Designing a minibinder against crocodile CMRF35-like molecule 9

Our target is CMRF35-like molecule 9 isoform X2, from Crocodylus porosus.

Here is the target sequence: MEWRPLSLLLWLAFCISGLQAQEYDAVESREEGETLSVQCPYNQQQYREAVKVWYQLRGGTYYQLASTQYTPLGGYQKEASLERTTIQDDNSKGTVTITIKRLQLQDAGVYMCGCFGHNRTVHILKTIQLKVSRREYISYQLNGTSSFSAST

And here is the starting minibinder, 68 residues long: MDEELYNAMTPEQRKEFEADMKLIEEYYRERGDAEALKKNKQKYEDEWIAKLSAENGGFKSIKFEKAQ

Modelled complex:
């Protein structure tokens, strides 16, 4: 049996896997129109006062979609909203929550919540892959037959 | 001030940033709290870095590490 054809296929599979090798902490699946809610726990002692950030991965670069903020006089703004995205930092519990309402197909992608630390380091709390699908109908049976179809 | 952050700003943004830094310095210097001064300046820089990252595709000097 020739080794080279099988080795090439294994090599190509390995290279493809390597290009996609970054593990996500979670894979979230939602239908369009649904709401995504991501909870990102953090070490409160280390990150209670850090700016919290929500990034989307685009072409190998993270782009910020939301963040908490400080005013110049040190007032911490625990919530921020931009369009359909809200970031909320419950730093009494050590959890930052990101919500995206009315999901659209183009919202699918890779996201990261993190904390800004010293020396321009973003500490990654959670990386997720979001999959958004068109609404699907599932026939559902409970001790008898019920079928539903959506008209949208 | 960090040179990369400064260079990423427009002149108008630099004026805003510098004015806010002066406000932070006045507030905490009047209270004699050098630790709070240092922390609040860094926090405000972090906020600007986050803001400008969305506009400029990120900073070359930003590093990403898993949180402990």
């Amino acid at each position: 049996m020739e080794w080279r054809p099988l080795s090439l296929l294994l090599w190509l599979a390995f290279c493809i896997s390597g290009l996609q090798a970054q593990e996500y902490d979670a894979v979230e699946s939602r239908e369009e129109g649904e709401t995504l809610s991501v909870q990102c726990p953090y070490n409160q002692q280390q990150y209670r006062e850090a700016v919290k950030v929500w990034y989307q991965l685009r072409g190998g670069t993270y782009y910020q979609l939301a963040s908490t903020q400080y005013t110049p006089l040190g007032g911490y703004q625990k919530e921020a909203s931009l369009e359909r995205t809200t970031i909320q930092d419950d730093n009494s519990k050590g959890t930052v929550t990101i919500t995206i309402k009315r999901l659209q197909l183009q919202d699918a992608g890779v996201y990261m919540c993190g904390c800004f630390g010293h020396n321009r380091t973003v500490h990654i709390l959670k990386t997720i892959q979001l999959k958004v699908s068109r609404r699907e109908y599932i026939s559902y049976q409970l001790n008898g037959t019920s079928s539903f179809s959506a008209s949208t | 001030m960090d040179e990369e952050l400064y260079n990423a700003m427009t002149p108008e943004q630099r004026k805003e940033f510098e004015a806010d830094m002066k406000l932070i310095e006045e507030y905490y210097r009047e209270r004699g709290d050098a630790e709070a001064l240092k922390k609040n300046k860094q926090k405000y820089e972090d906020e600007w870095i986050a803001k400008l990252s969305a506009e400029n595709g990120g900073f070359k000097s930003i590093k990403f590490e898993k949180a402990q």

Every structure and every effect on binding that follows comes from computed models of the complex, and none has been measured.

We begin with Q68M, at the binder's C-terminus, and predicted binding holds. Glutamine only grazes the target's Gln46 and Tyr47, and methionine does the same, so this loop position probably has little to contribute. The starting design remains our parent sequence, the one on which changes are made.

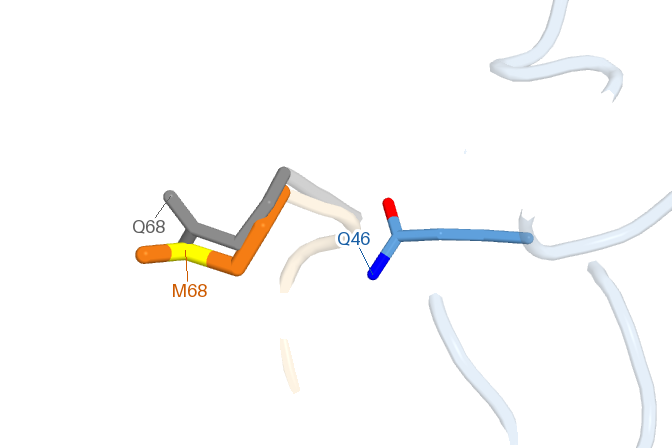
Q68M beside the target's Gln46, with the old side chain in gray, the new one in orange and the target in blue. In every panel, a dashed line is a polar contact in that particular model; the discussion ignores those that don't recur across predictions.

Introduced into the binder's third helix, E47Y gives a predicted affinity that is greatly improved. Glutamate rests against the target's Gln69 alone, whereas tyrosine also reaches Val51 and Tyr70. A broad ring plausibly covers this partly hydrophobic patch better than a carboxylate can. Elsewhere, the binder's Tyr44 now meets the target's Tyr70, binder Asp46 hydrogen-bonds to target His118, and binder Phe59 settles against target Arg120. We carry E47Y forward in the parent sequence.

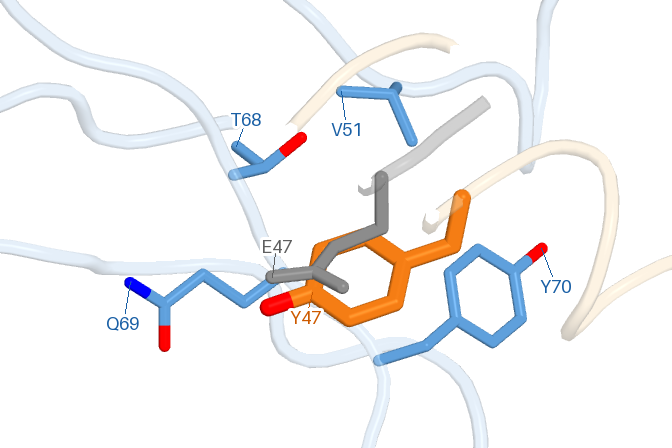
E47Y with the target's Val51, Thr68, Gln69 and Tyr70.

Now a note on E4R with N56G: predicted binding goes down sharply. Glu4, in the binder's first helix, forms a salt bridge with the target's Arg120, and arginine replaces that pairing with neighboring positive charges. The binder's loop residue Asn56 only brushes the target's Tyr63, and glycine makes no lasting contact. Repulsion is the likelier culprit, although glycine could also loosen the loop.

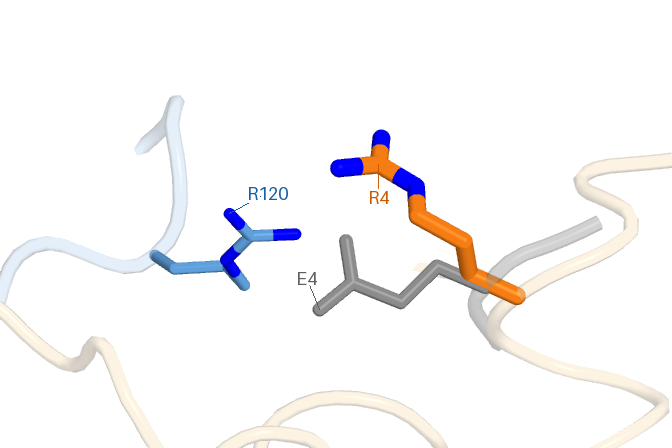
E4R beside the target's Arg120.

Modelled binding with Y47L and E65L worsens greatly. Leucine at binder position 47 keeps the target's Gln69 but gives up Val51 and Tyr70, and the hydrogen bond from binder Asp46 to target His118 disappears. In the binder's strand, Leu65 does what glutamate does, lying against the target's Thr121 and pairing through its backbone with Val122 and Ile124. That points to the missing ring, though this variant does not separate the changes.

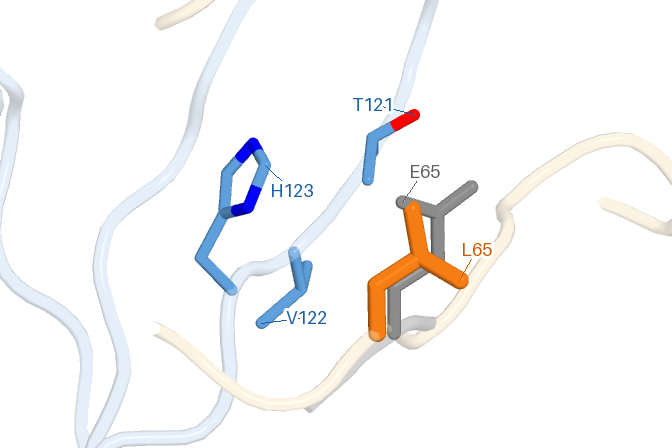
E65L with the target's Thr121, Val122 and His123.

Introduced together, Y44W and F59L give a computed affinity that is compromised. Tryptophan in the binder's third helix covers the same target residues as tyrosine, namely Tyr70, Thr71 and Pro72, so its extra bulk finds no new partner. Leucine at loop position 59 loses the phenylalanine's hold on the target's Arg120. Aromatic rings interact well with arginine, so that loss may matter, but either change could be responsible.

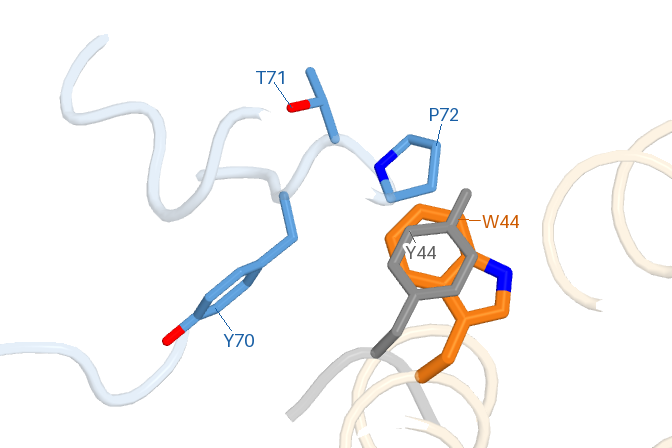
Y44W with the target's Tyr70, Thr71 and Pro72.

For Y47F with E65K, predicted binding stays put. Phenylalanine keeps the contacts with the target's Val51, Gln69 and Tyr70, suggesting that the ring matters more than the hydroxyl. The binder's Lys65 preserves the strand pairing despite its reversed charge, as we might expect when the hydrogen bonds come from the backbone. We keep the parent sequence.

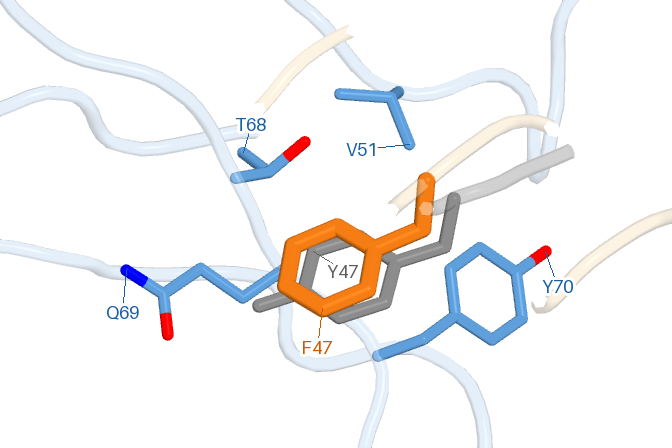
Y47F with the target's Val51, Thr68, Gln69 and Tyr70.

Binding with Y44L and F64D is predicted to worsen severely. The variant cannot be placed reliably on the target, so we can reason only from the parent sequence. There, binder Tyr44 lies along the target's loop from Tyr70 to Pro72, and Phe64, on the binder's strand, nestles among the target's Tyr55, Tyr62, Met112 and Val122. Burying aspartate in such a hydrophobic pocket should be costly, and losing the ring at position 44 may add to the cost.

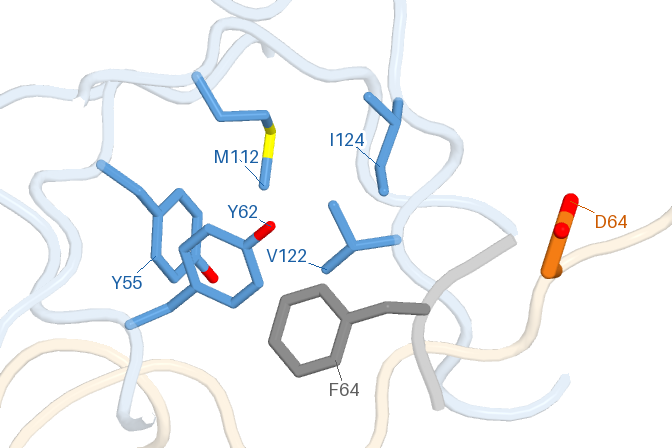
F64D, laid onto the parent sequence's pose, with the target's Tyr55, Tyr62, Met112, Val122 and Ile124.

Placed in the third helix, A50Y gives a predicted affinity that is reduced. Alanine touches the target's Phe116 and hydrogen-bonds through its backbone to Gln64. Tyrosine lies against the target's Phe116, Arg120, Thr121 and Val122, and bonds to the backbone of Gly117, Arg120 and Thr121. Meanwhile, the binder's Asp46, Phe59 and Ile62 lose their respective contacts with the target's His118, Arg120 and Phe116. Pointing this way, the ring seems to displace useful neighbors.

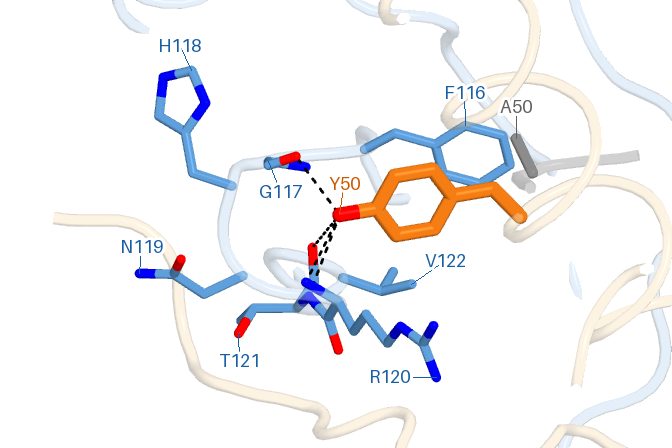
A50Y with the target's stretch from Phe116 to Val122.

Next, K43A together with A50Y: predicted binding goes up. Alanine at position 43, also in the third helix, gives up lysine's salt bridge to the target's Glu49 but still touches Tyr70. The binder's Tyr50 now sits against the target's Val53, Tyr55, Gln64, Ser67 and Phe116, a mixed surface well suited to a ring with a polar tip. Its backbone bond to Gln64 survives, and binder Ser53 gains a hydrogen bond to that same residue.

Only K43A distinguishes this variant from the previous one, so it apparently lets the tyrosine settle differently, although the contacts do not reveal how. We cannot say whether K43A would help alone. Both changes join E47Y in the parent sequence.

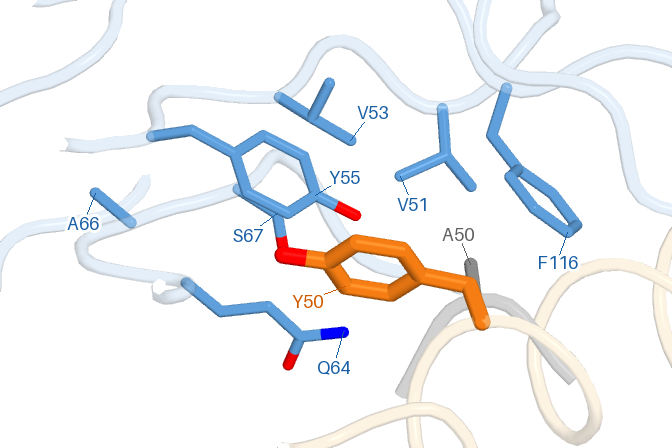
A50Y with the target's Val51, Val53, Tyr55, Gln64, Ala66, Ser67 and Phe116.

Computed binding with K51N and E55Q worsens markedly. At helix position 51, lysine and asparagine alike just skim the target's Gln64, and neither residue at loop position 55 engages the target consistently. Yet the binder's Tyr44 comes away from the target's Tyr70, Thr71 and Pro72. The effect appears indirect, and the contacts at the changed positions do not explain it.

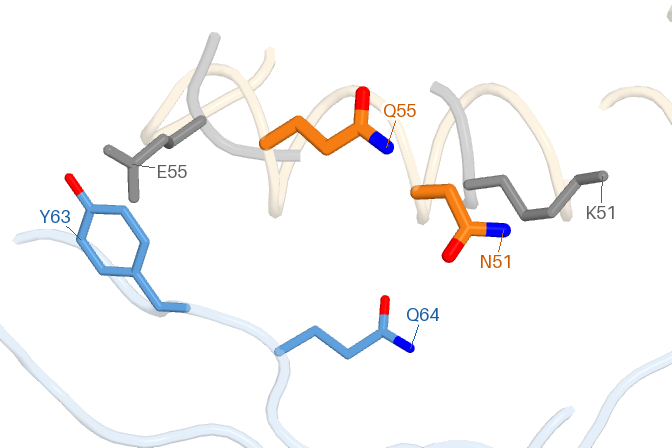
K51N and E55Q with the target's Tyr63 and Gln64.

Introduced into the binder, F59K and F64I give a modelled affinity that is badly compromised. Lys59 lets go of the target's Arg120, whose positive charge it shares. Ile64 stays among the target's Tyr55, Tyr62 and Val122, but trades Met112 for Ile124, and binder Ile49 slips off the target's Phe116. A branched side chain may fill the pocket less well than a flat ring, but we cannot divide the blame between the changes.

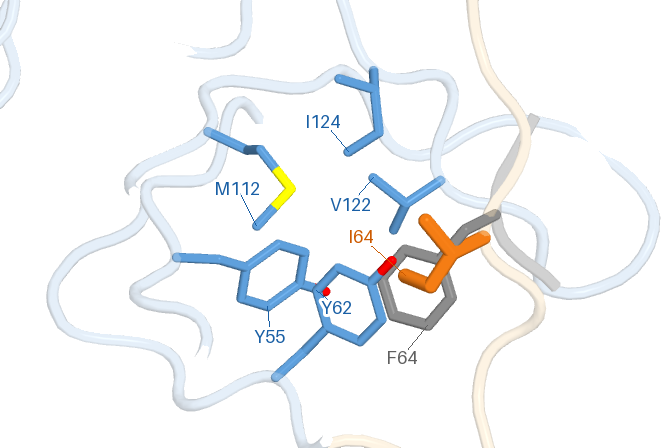
F64I with the target's Tyr55, Tyr62, Met112, Val122 and Ile124.

A note on Y50H: predicted binding goes down steeply. Histidine keeps the target's Gln64, Ser67 and Phe116, picks up Val51, and hydrogen-bonds to Gln64 and Ser67. However, it no longer reaches the target's Val53 and Tyr55. The polar bonds of this smaller ring apparently cannot make up for tyrosine's hydrophobic contact.

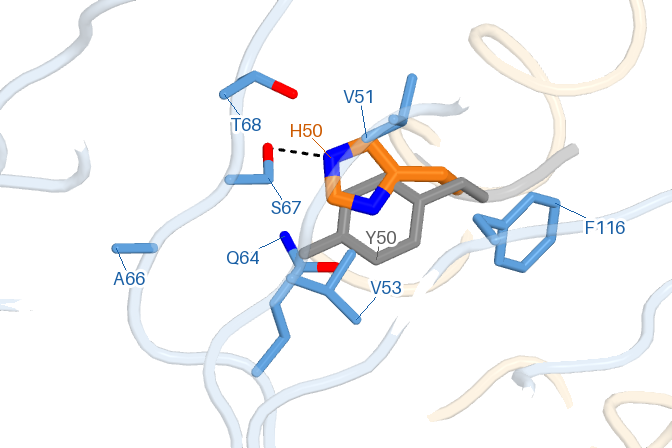
Y50H with the target's Val51, Val53, Gln64, Ser67 and Phe116.

Binding with K63L is expected to hold. Like lysine, leucine in the binder's strand leans on the target's Thr121 and pairs through its backbone with Arg120 and Val122. The hydrogen bond from binder Ser61 to target Arg120 disappears at little apparent cost. The parent sequence stays as it is.

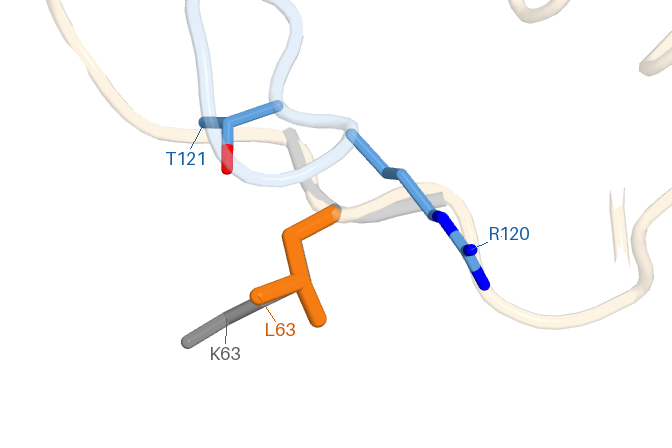
K63L with the target's Arg120 and Thr121.

Together, I49W and Q68Y give a predicted affinity that is much weaker. In the third helix, Ile49 touches the target's Phe116 and Arg120, while tryptophan keeps only Arg120. The binder's Tyr50 also leaves the target's Val53 for Gly117, Thr121 and Val122, recalling its position when A50Y comes alone. The binder's terminal Tyr68 merely brushes the target's Asn43, Gln46 and Tyr47, so crowding by tryptophan is the more plausible cause, though unproven.

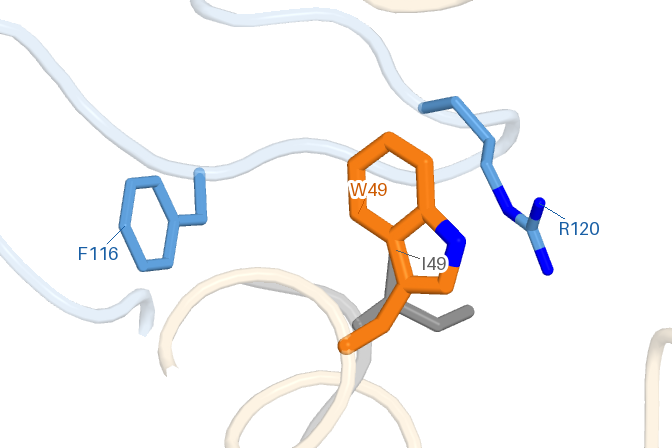
I49W with the target's Phe116 and Arg120.

With Y47E, which restores the starting residue, computed binding goes down a long way. Glutamate touches the target's Gln69 and hydrogen-bonds to the backbone of Tyr70, but the ring's packing against Val51 and Tyr70 is gone. Binder Tyr44 loses the target's Tyr70 and Thr71, and binder Tyr50 shifts toward the target's Thr121 and Val122. The ring at position 47 thus seems to steady its neighbors as well.

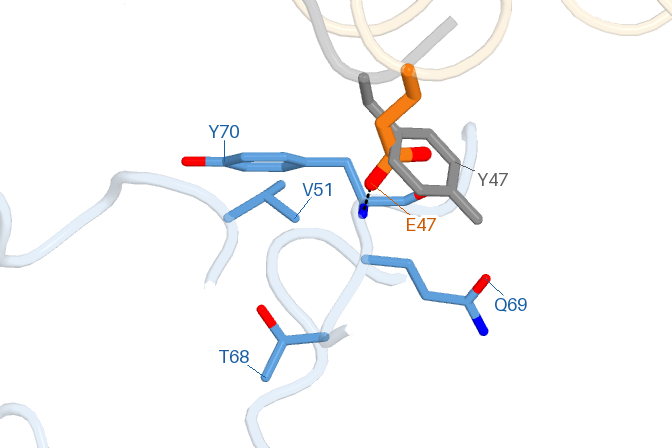
Y47E with the target's Val51, Thr68, Gln69 and Tyr70.

Predicted binding with E65D holds. The shorter aspartate still rests on the target's Thr121 and keeps the backbone bonds to Val122 and Ile124, although binder Ser61 loses its bond to target Arg120. As with leucine and lysine here, the strand pairing appears indifferent to the side chain. We keep the parent sequence.

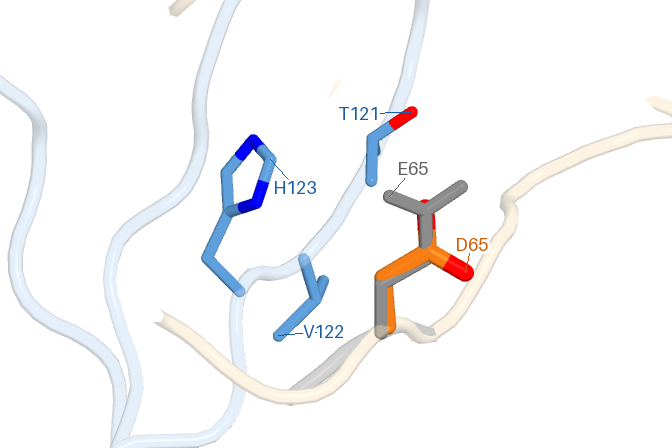
E65D with the target's Thr121, Val122 and His123.

Our best design, then, carries K43A, E47Y and A50Y. It is predicted to bind far better than the starting design, and its interface is modelled with confidence.

Here is its sequence: MDEELYNAMTPEQRKEFEADMKLIEEYYRERGDAEALKKNKQAYEDYWIYKLSAENGGFKSIKFEKAQ

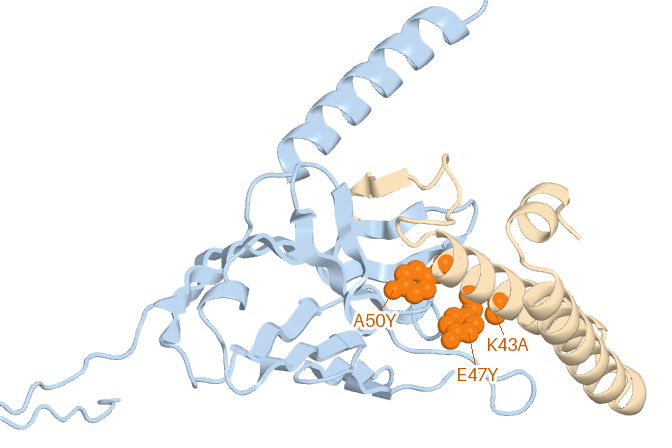
The whole final complex, with the target in pale blue, the binder in pale orange and the side chains of K43A, E47Y and A50Y as orange spheres.

So what does this target want from a binder? The predictions favor aromatic side chains along the third helix. Binder position 47 does best with tyrosine or phenylalanine against the target's Val51, Gln69 and Tyr70. Position 50 favors a tyrosine that reaches the target's Val53 and Tyr55, a benefit we see only alongside alanine at binder position 43. The binder's Tyr44 and Ile49 look worth keeping too, as do Phe64 in the hydrophobic pocket and the acidic Glu4 and aromatic Phe59 beside the target's Arg120, though the evidence for these comes from paired changes.

The models also favor a binder strand paired with the target's backbone at Arg120, Val122 and Ile124. Side chains at binder positions 63 and 65 have room to vary, and the terminal position 68 accepts methionine. The predictions argue against glutamate at position 47 and histidine at 50 and, less directly, against leucine at 47, positive charge near the target's Arg120, extra bulk at 49 and loss of the ring at 64. They also urge care at positions 51 and 55, because residues that hardly meet the target may still help to position those that do.